# Designing a nanobody against the ribosomal silencing factor RsfS

This site on RsfS from Alphaproteobacteria poses a mixed chemical problem. Aromatic and aliphatic side chains from its strands and helices lie beside charged ones, so a binder must cover greasy surface without stranding polar groups.

Target sequence: MHRLVMTSLDDDQAVEAVSIPLAGKSSIADYMVIASGRSTRQVASMATKLAEKIKAECGCIVRIEGLPAADWVLLDAGDIIIHLFRPEVRSFYNLERMWQFGEAPAASAATPQA

Starting nanobody (VHH): QVQLVESGGGSAQPGGSLRLSCAVSGSGFFVLAMGWFRQAPGKQRELVARIRRVGGKTNYADSVKGRFTISRDNGWNTVYLQSNSLKPEDSAVYYCNVGVLSLDDLLLYDYWGQGTQVTVSS

Co-folded model of the target and the binder:
């Protein structure tokens, strides 16, 4: 699934697609993927195409939030959480800095080890 | 704000059953996963069962497989643990856990109930 996600975003010319492994940071998912589209139309198109590919290849129905506005779109694919942004919205949330350089507050780290 | 209300704990005889419930309420978040953990005196908190919203994938601790069943309502507002064939070793404080994405900062958080005691007579 992870390779499918990254390939789909690359094919759709996503801007600055990054993948953040969540091992040691959160047990809710395995990866957080963050990418930008140049317009709300591109963000919506990337989200829709990705959900269709995941359904076709993996048999999973992805939960999508943030349509039709598409300033930010969440795709919950279970093991992978995907955020698609307009660039200005991405800069505001700054998720990759929060996950790559600092641990979130104790609430994010409070998950007991399974 | 996420609010969790646990119920269904108490005492049981060996071989008996209990059904735990946890109601999740509030706004400003998306539920991604729900589950149950437990902690016996002198031991570390351990996973009992977890269910993911997307795909409905379940994980169980080996010690409860075949005896406990996790489920939820259609709206993902309540998670249940049907605990069958109870043993004295199942005695612990059981904690509801909810994994969310917060709409305020788009970070992932785990929220915990206050815990409910399950006691199985020896």
């Amino acid at each position: 699934m992870h390779r499918l996600v990254m390939t789909s975003l690359d094919d759709d010319q996503a801007v600055e697609a990054v993948s953040i492994p969540l091992a040691g940071k959160s047990s809710i998912a395995d990866y957080m993927v963050i990418a930008s589209g140049r317009s709300t139309r591109q963000v919506a198109s990337m989200a829709t195409k990705l959900a269709e590919k995941i359904k076709a290849e993996c048999g999973c129905i992805v939960r999508i939030e943030g349509l039709p506005a598409a300033d930010w779109v969440l795709l919950d694919a279970g093991d992978i959480i995907i955020h698609l942004f307009r660039p200005e919205v991405r800069s505001f949330y700054n998720l990759e800095r929060m996950w790559q350089f600092g641990e979130a507050p104790a609430a994010s780290a409070a998950t007991p080890q399974a | 704000q996420v609010q969790l209300v646990e119920s269904g704990g108490g005492s049981a005889q060996p071989g008996g059953s209990l059904r735990l419930s946890c109601a999740v309420s509030g706004s400003g978040f998306f539920v991604l996963a729900m589950g149950w953990f437990r902690q016996a005196p002198g031991k570390q908190r351990e996973l009992v069962a977890r269910i993911r919203r997307v795909g409905g994938k379940t994980n169980y601790a080996d010690s409860v497989k075949g005896r406990f069943t996790i489920s939820r309502d259609n709206g993902w507002n309540t998670v249940y643990l049907q605990s069958n064939s109870l043993k004295p070793e199942d005695s612990a404080v059981y904690y509801c856990n909810v994994g969310v994405l917060s709409l305020d900062d788009l970070l992932l958080y785990d929220y915990w109930g206050q815990g409910t005691q399950v006691t199985v007579s020896s």

Every structure here is a prediction, and every outcome is inferred from those structures, with nothing measured. Numbering runs sequentially along each chain, without an antibody scheme. Each step modifies the best design so far, called the reference, and is compared with it.

## 1. V100F

V100F leaves the ranking essentially unchanged, and the starting design remains the reference. In the binder's CDR3, valine and phenylalanine alike only graze target Ile28, so the ring finds little to cover. Binder Arg52 gains contact with target Gly78, to no evident benefit.

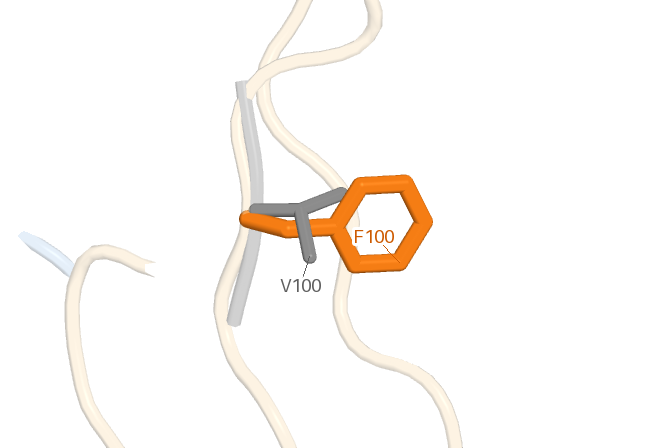
V100F, with no target residue near enough to draw; in all close-ups the old side chain is gray, the new one orange and target residues blue. Only one of the repeated predictions is pictured each time, with dashes for its possible hydrogen bonds; only those that persist from model to model count as bonds in the text.

## 2. F30M/L106Y

F30M/L106Y brings a large predicted loss. In the reference, Phe30 of CDR1 lies against target Glu65, Trp72 and Leu74, while Leu106 of CDR3 nestles among target Trp72, His83, Phe85, Tyr93 and Leu95. The variant cannot be placed reliably. Removing one ring or crowding a largely hydrophobic pocket with another could be responsible.

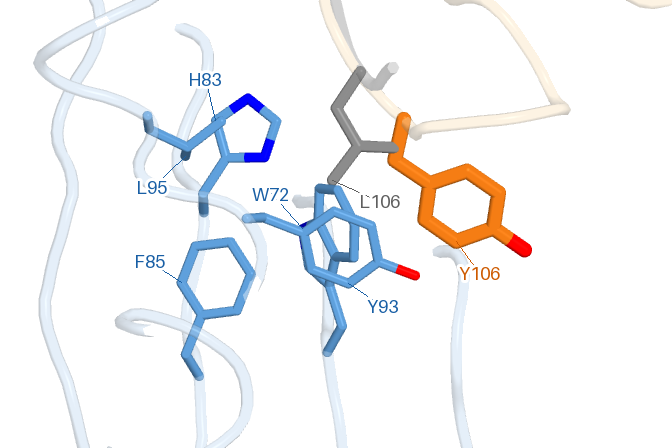
L106Y with target Trp72, His83, Phe85, Tyr93 and Leu95.

## 3. F30Y/Y109R

F30Y/Y109R outperforms the reference in silico and replaces it. Binder Tyr30 keeps the contacts with target Glu65 and Leu74, gives up Trp72, and hydrogen-bonds to Arg63 and Asp76. A ring tipped with a hydroxyl plausibly suits this border between greasy and charged surface. CDR3 position 109 only brushes the target as either residue. Binder Val54 also gains target Arg63, and binder Leu101 gains Trp72. This step alone cannot apportion the credit.

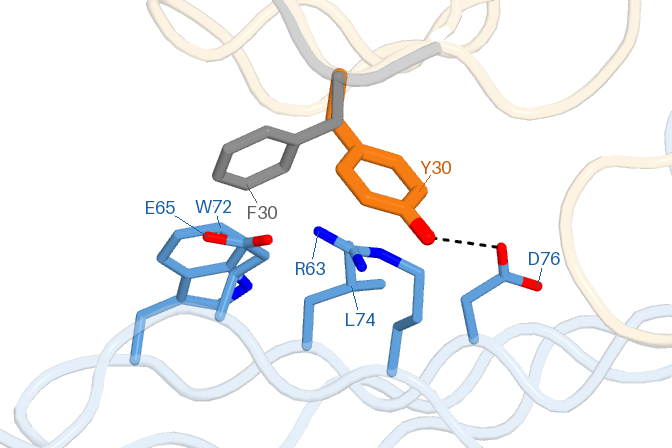
F30Y with target Arg63, Glu65, Trp72, Leu74 and Asp76.

## 4. L101F

With L101F, predicted binding is much weaker. The CDR3 phenylalanine meets the same target residues as leucine, Trp72, Leu74 and His83, but the pose shifts. Binder Tyr30 loses its hydrogen bond to target Arg63, and binder Leu32 and Leu108 each shed contact. The rigid ring seems to fit only by displacing the nanobody.

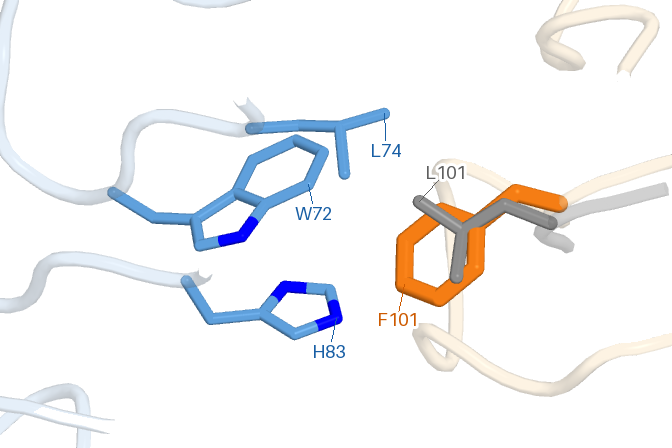
L101F with target Trp72, Leu74 and His83.

## 5. Y30A/D105L

Y30A/D105L ranks far worse, with no trustworthy pose. Alanine removes the ring and hydroxyl that engage target Arg63, Glu65, Leu74 and Asp76. Asp105 in CDR3 only skims target Tyr93 and Leu95, making the loss of Tyr30 the likelier cause, although the substitutions are not separated.

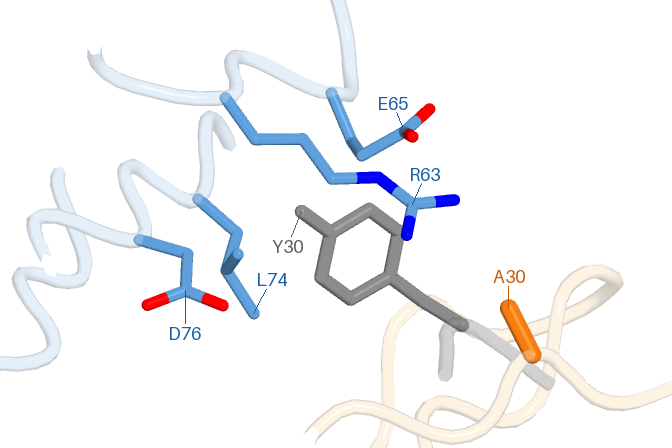
Y30A with target Arg63, Glu65, Leu74 and Asp76.

## 6. L106G

Predicted affinity decreases with L106G. Binder Leu106 fills the space among target Trp72, Phe85, Tyr93 and Leu95, whereas glycine makes only glancing contact. Binder Arg52 switches its salt bridge from target Asp79 to Asp76, and the Tyr30 bond to Arg63 goes. The vacated pocket and a floppier loop probably account for the cost.

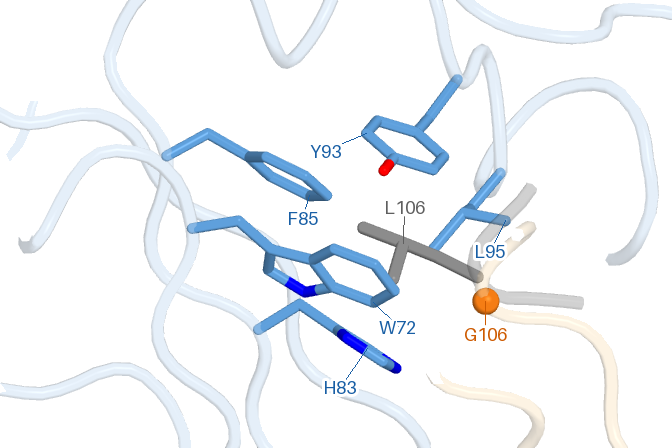
L106G with target Trp72, His83, Phe85, Tyr93 and Leu95.

## 7. L32V

L32V underperforms badly in silico. Leu32 in CDR1 spans target Ile28, Asp76 and Ile81, but the shorter valine reaches only Ile28. Binder Arg50 also loses its hydrogen bond to target Ser27, and binder Leu101 leaves Trp72. Hydrophobicity alone appears insufficient here without leucine's length and shape.

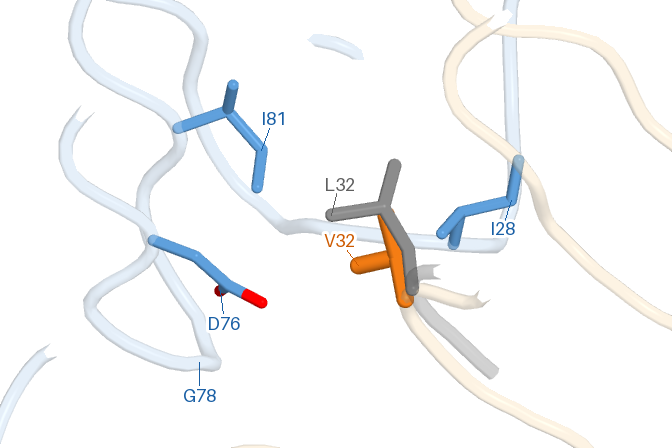
L32V with target Ile28, Asp76, Gly78 and Ile81.

## 8. L108F

L108F yields a predicted gain and joins Tyr30 and Arg109 in the reference. Leucine at this CDR3 position touches target Met32, Ile81 and Trp99. Phenylalanine gives up Ile81 but adds Leu22, Ser26 and Ile28, suggesting a hydrophobic hollow broad enough for a ring.

Binder Arg52 gains a salt bridge to target Asp76 and contact with Ile28 and Gly78. The gain comes despite binder Tyr30 losing its bond to Arg63 and binder Leu32 leaving Asp76 and Ile81, so those contacts alone may not explain earlier losses.

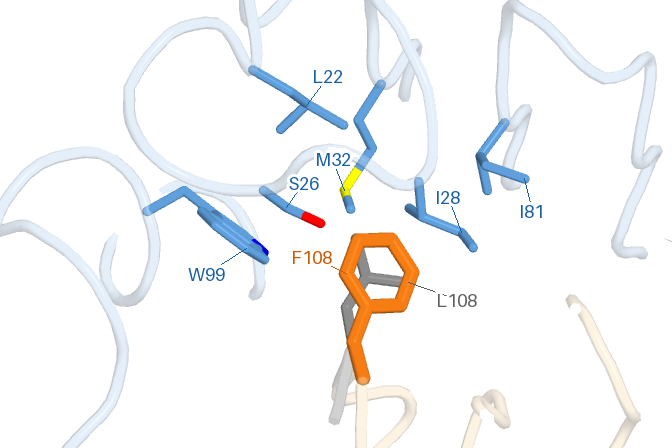
L108F with target Leu22, Ser26, Ile28, Met32, Ile81 and Trp99.

## 9. R53N/L103I

R53N/L103I ranks worse. Asparagine in CDR2 removes a positive charge near target Arg63 but makes no lasting contact. In CDR3, isoleucine abandons leucine's hold on target Trp72 and merely brushes Tyr93. Binder Arg52 and Val54 lose contacts too. Any electrostatic relief is apparently outweighed, though neither substitution is tested alone.

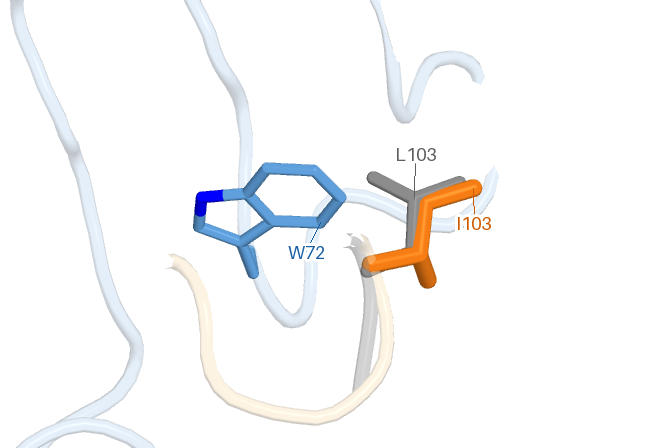
L103I with target Trp72.

## 10. R109G/Y111G

R109G/Y111G produces a steep predicted loss and leaves the pose uncertain. Contacts do not explain it: binder Arg109 only grazes target Ala109, and binder Tyr111 has no consistent partner. Two glycines may loosen CDR3 or remove support for its shape.

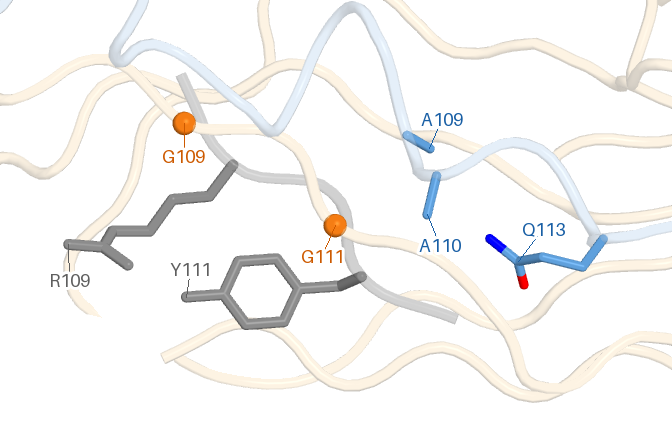
R109G/Y111G with target Ala109, Ala110 and Gln113.

## 11. Y30W

Predicted affinity decreases sharply with Y30W, and no dependable pose emerges. Binder Tyr30 sits against target Arg63, Glu65 and Leu74 while hydrogen-bonding to Asp76. Tryptophan is also aromatic and a donor, but it is wider and holds its donor elsewhere, which probably spoils the fit.

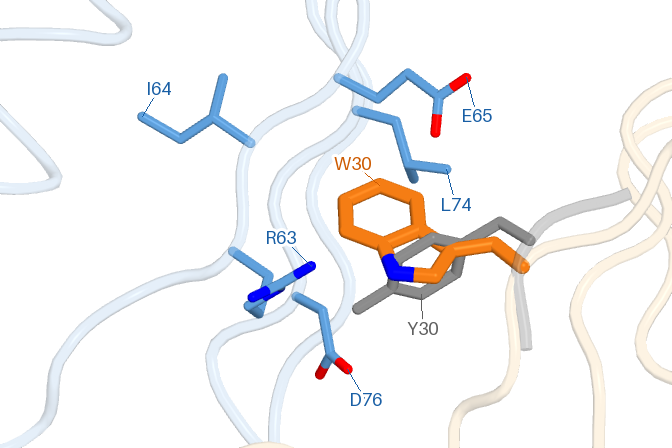
Y30W with target Arg63, Ile64, Glu65, Leu74 and Asp76.

## 12. L103R/L106F

L103R/L106F falls far below the reference in silico. Binder Arg103 retains target Trp72 and adds a salt bridge to Glu65. Binder Phe106 keeps Trp72 and Phe85 but loses His83, Tyr93 and Leu95. The new ion pair does not rescue the design, and poor seating of the ring is a plausible, unisolated cause.

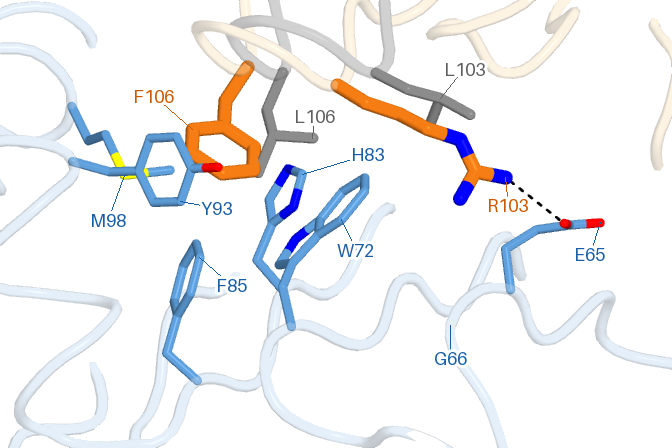
L103R/L106F with target Glu65, Gly66, Trp72, His83, Phe85, Tyr93 and Met98.

## 13. V54I

Predicted binding is weaker with V54I. Both CDR2 side chains contact target Arg63, Asp76, Ala77 and Gly78, so the added carbon finds no new partner. Binder Arg52 loses its side-by-side contact with target Ile28, hinting that extra bulk nudges the loop.

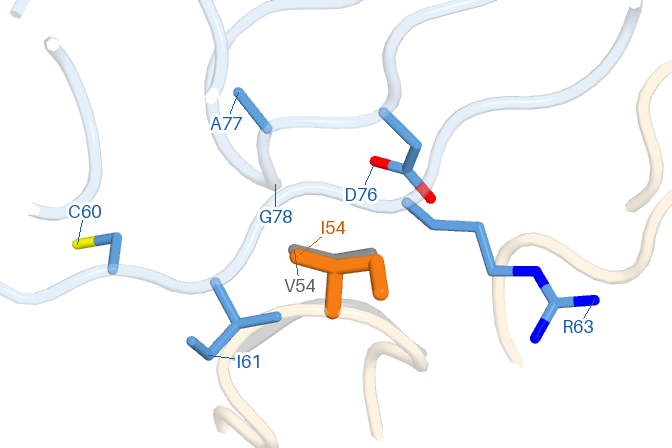
V54I with target Cys60, Ile61, Arg63, Asp76, Ala77 and Gly78.

## 14. Y30F

Y30F ranks much worse. The binder's ring still meets target Arg63, Glu65 and Leu74, but the hydrogen bond to Asp76 disappears, and a new contact between binder Phe108 and target Ile81 does not compensate. This isolates the hydroxyl and suggests that Tyr30 contributes to the gain in step 3.

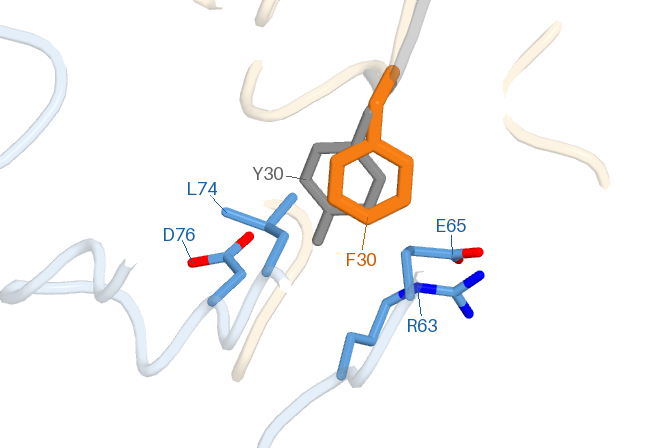
Y30F with target Arg63, Glu65, Leu74 and Asp76.

## 15. V54Q/F108I

V54Q/F108I incurs a heavy predicted loss. Binder Gln54 hydrogen-bonds to the backbone of target Ile61 but leaves Arg63. Binder Ile108 keeps target Ile28, Met32 and Trp99 while losing Leu22 and Ser26, and the Arg52 salt bridge moves from Asp76 to Asp79. An underfilled hollow would agree with step 8, though the longer residue at 54 may share the blame.

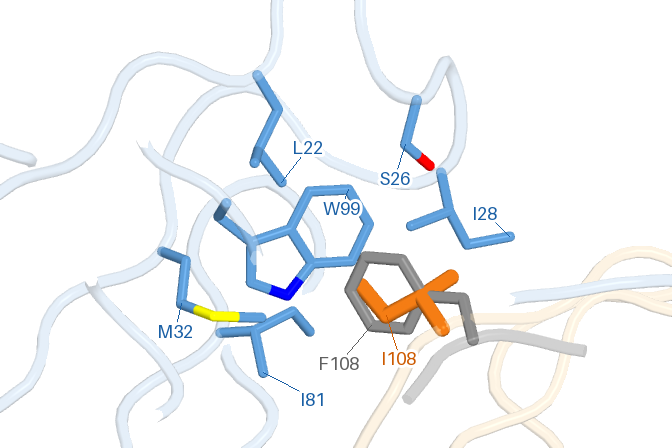
F108I with target Leu22, Ser26, Ile28, Met32, Ile81 and Trp99.

## 16. Y30N

Y30N greatly underperforms in silico and cannot be positioned with confidence. Asparagine can form hydrogen bonds, but it presumably lacks both the surface to cover target Leu74 and tyrosine's reach toward Asp76.

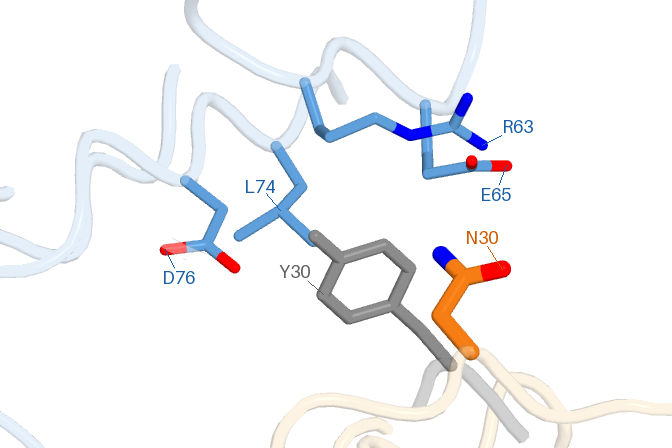
Y30N, laid onto the earlier design's pose, with target Arg63, Glu65, Leu74 and Asp76.

## What the target wants

The best design is the reference from step 8, carrying F30Y/L108F/Y109R. It ranks far better than the start, and its interface is predicted with confidence.

Final sequence: QVQLVESGGGSAQPGGSLRLSCAVSGSGFYVLAMGWFRQAPGKQRELVARIRRVGGKTNYADSVKGRFTISRDNGWNTVYLQSNSLKPEDSAVYYCNVGVLSLDDLLFRDYWGQGTQVTVSS

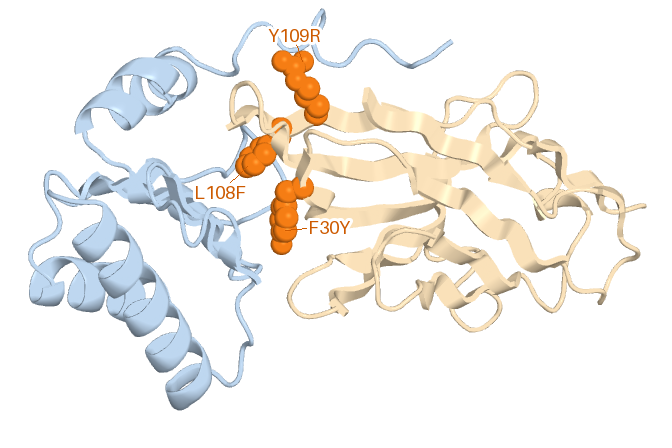
The final complex, with the target pale blue, the binder pale orange and side chains that differ from the start as orange spheres.

The predictions favor tyrosine at binder position 30, with its ring over target Leu74 and its hydroxyl at Asp76. They favor phenylalanine at 108, in the hollow lined by target Leu22, Ile28, Met32 and Trp99. Leucine is preferred at binder positions 101 and 106, on the patch around target His83, and at 32, beside target Ile28. Binder Leu103 against target Trp72 and Arg109 at the periphery are retained, though neither is tested alone.

In CDR2, the models favor a compact valine at 54. They also place the unvaried Arg52 in a salt bridge with target Asp76 and hydrogen bonds to the Ile28 and Gly78 backbone.

The predictions argue against replacing Tyr30, shortening Leu32, enlarging Val54 or Leu101, and emptying position 106. Evidence against rings at 106 and glycines at 109 and 111 comes only from paired substitutions. A new polar contact is no assurance of a predicted gain when hydrophobic fit is lost alongside it.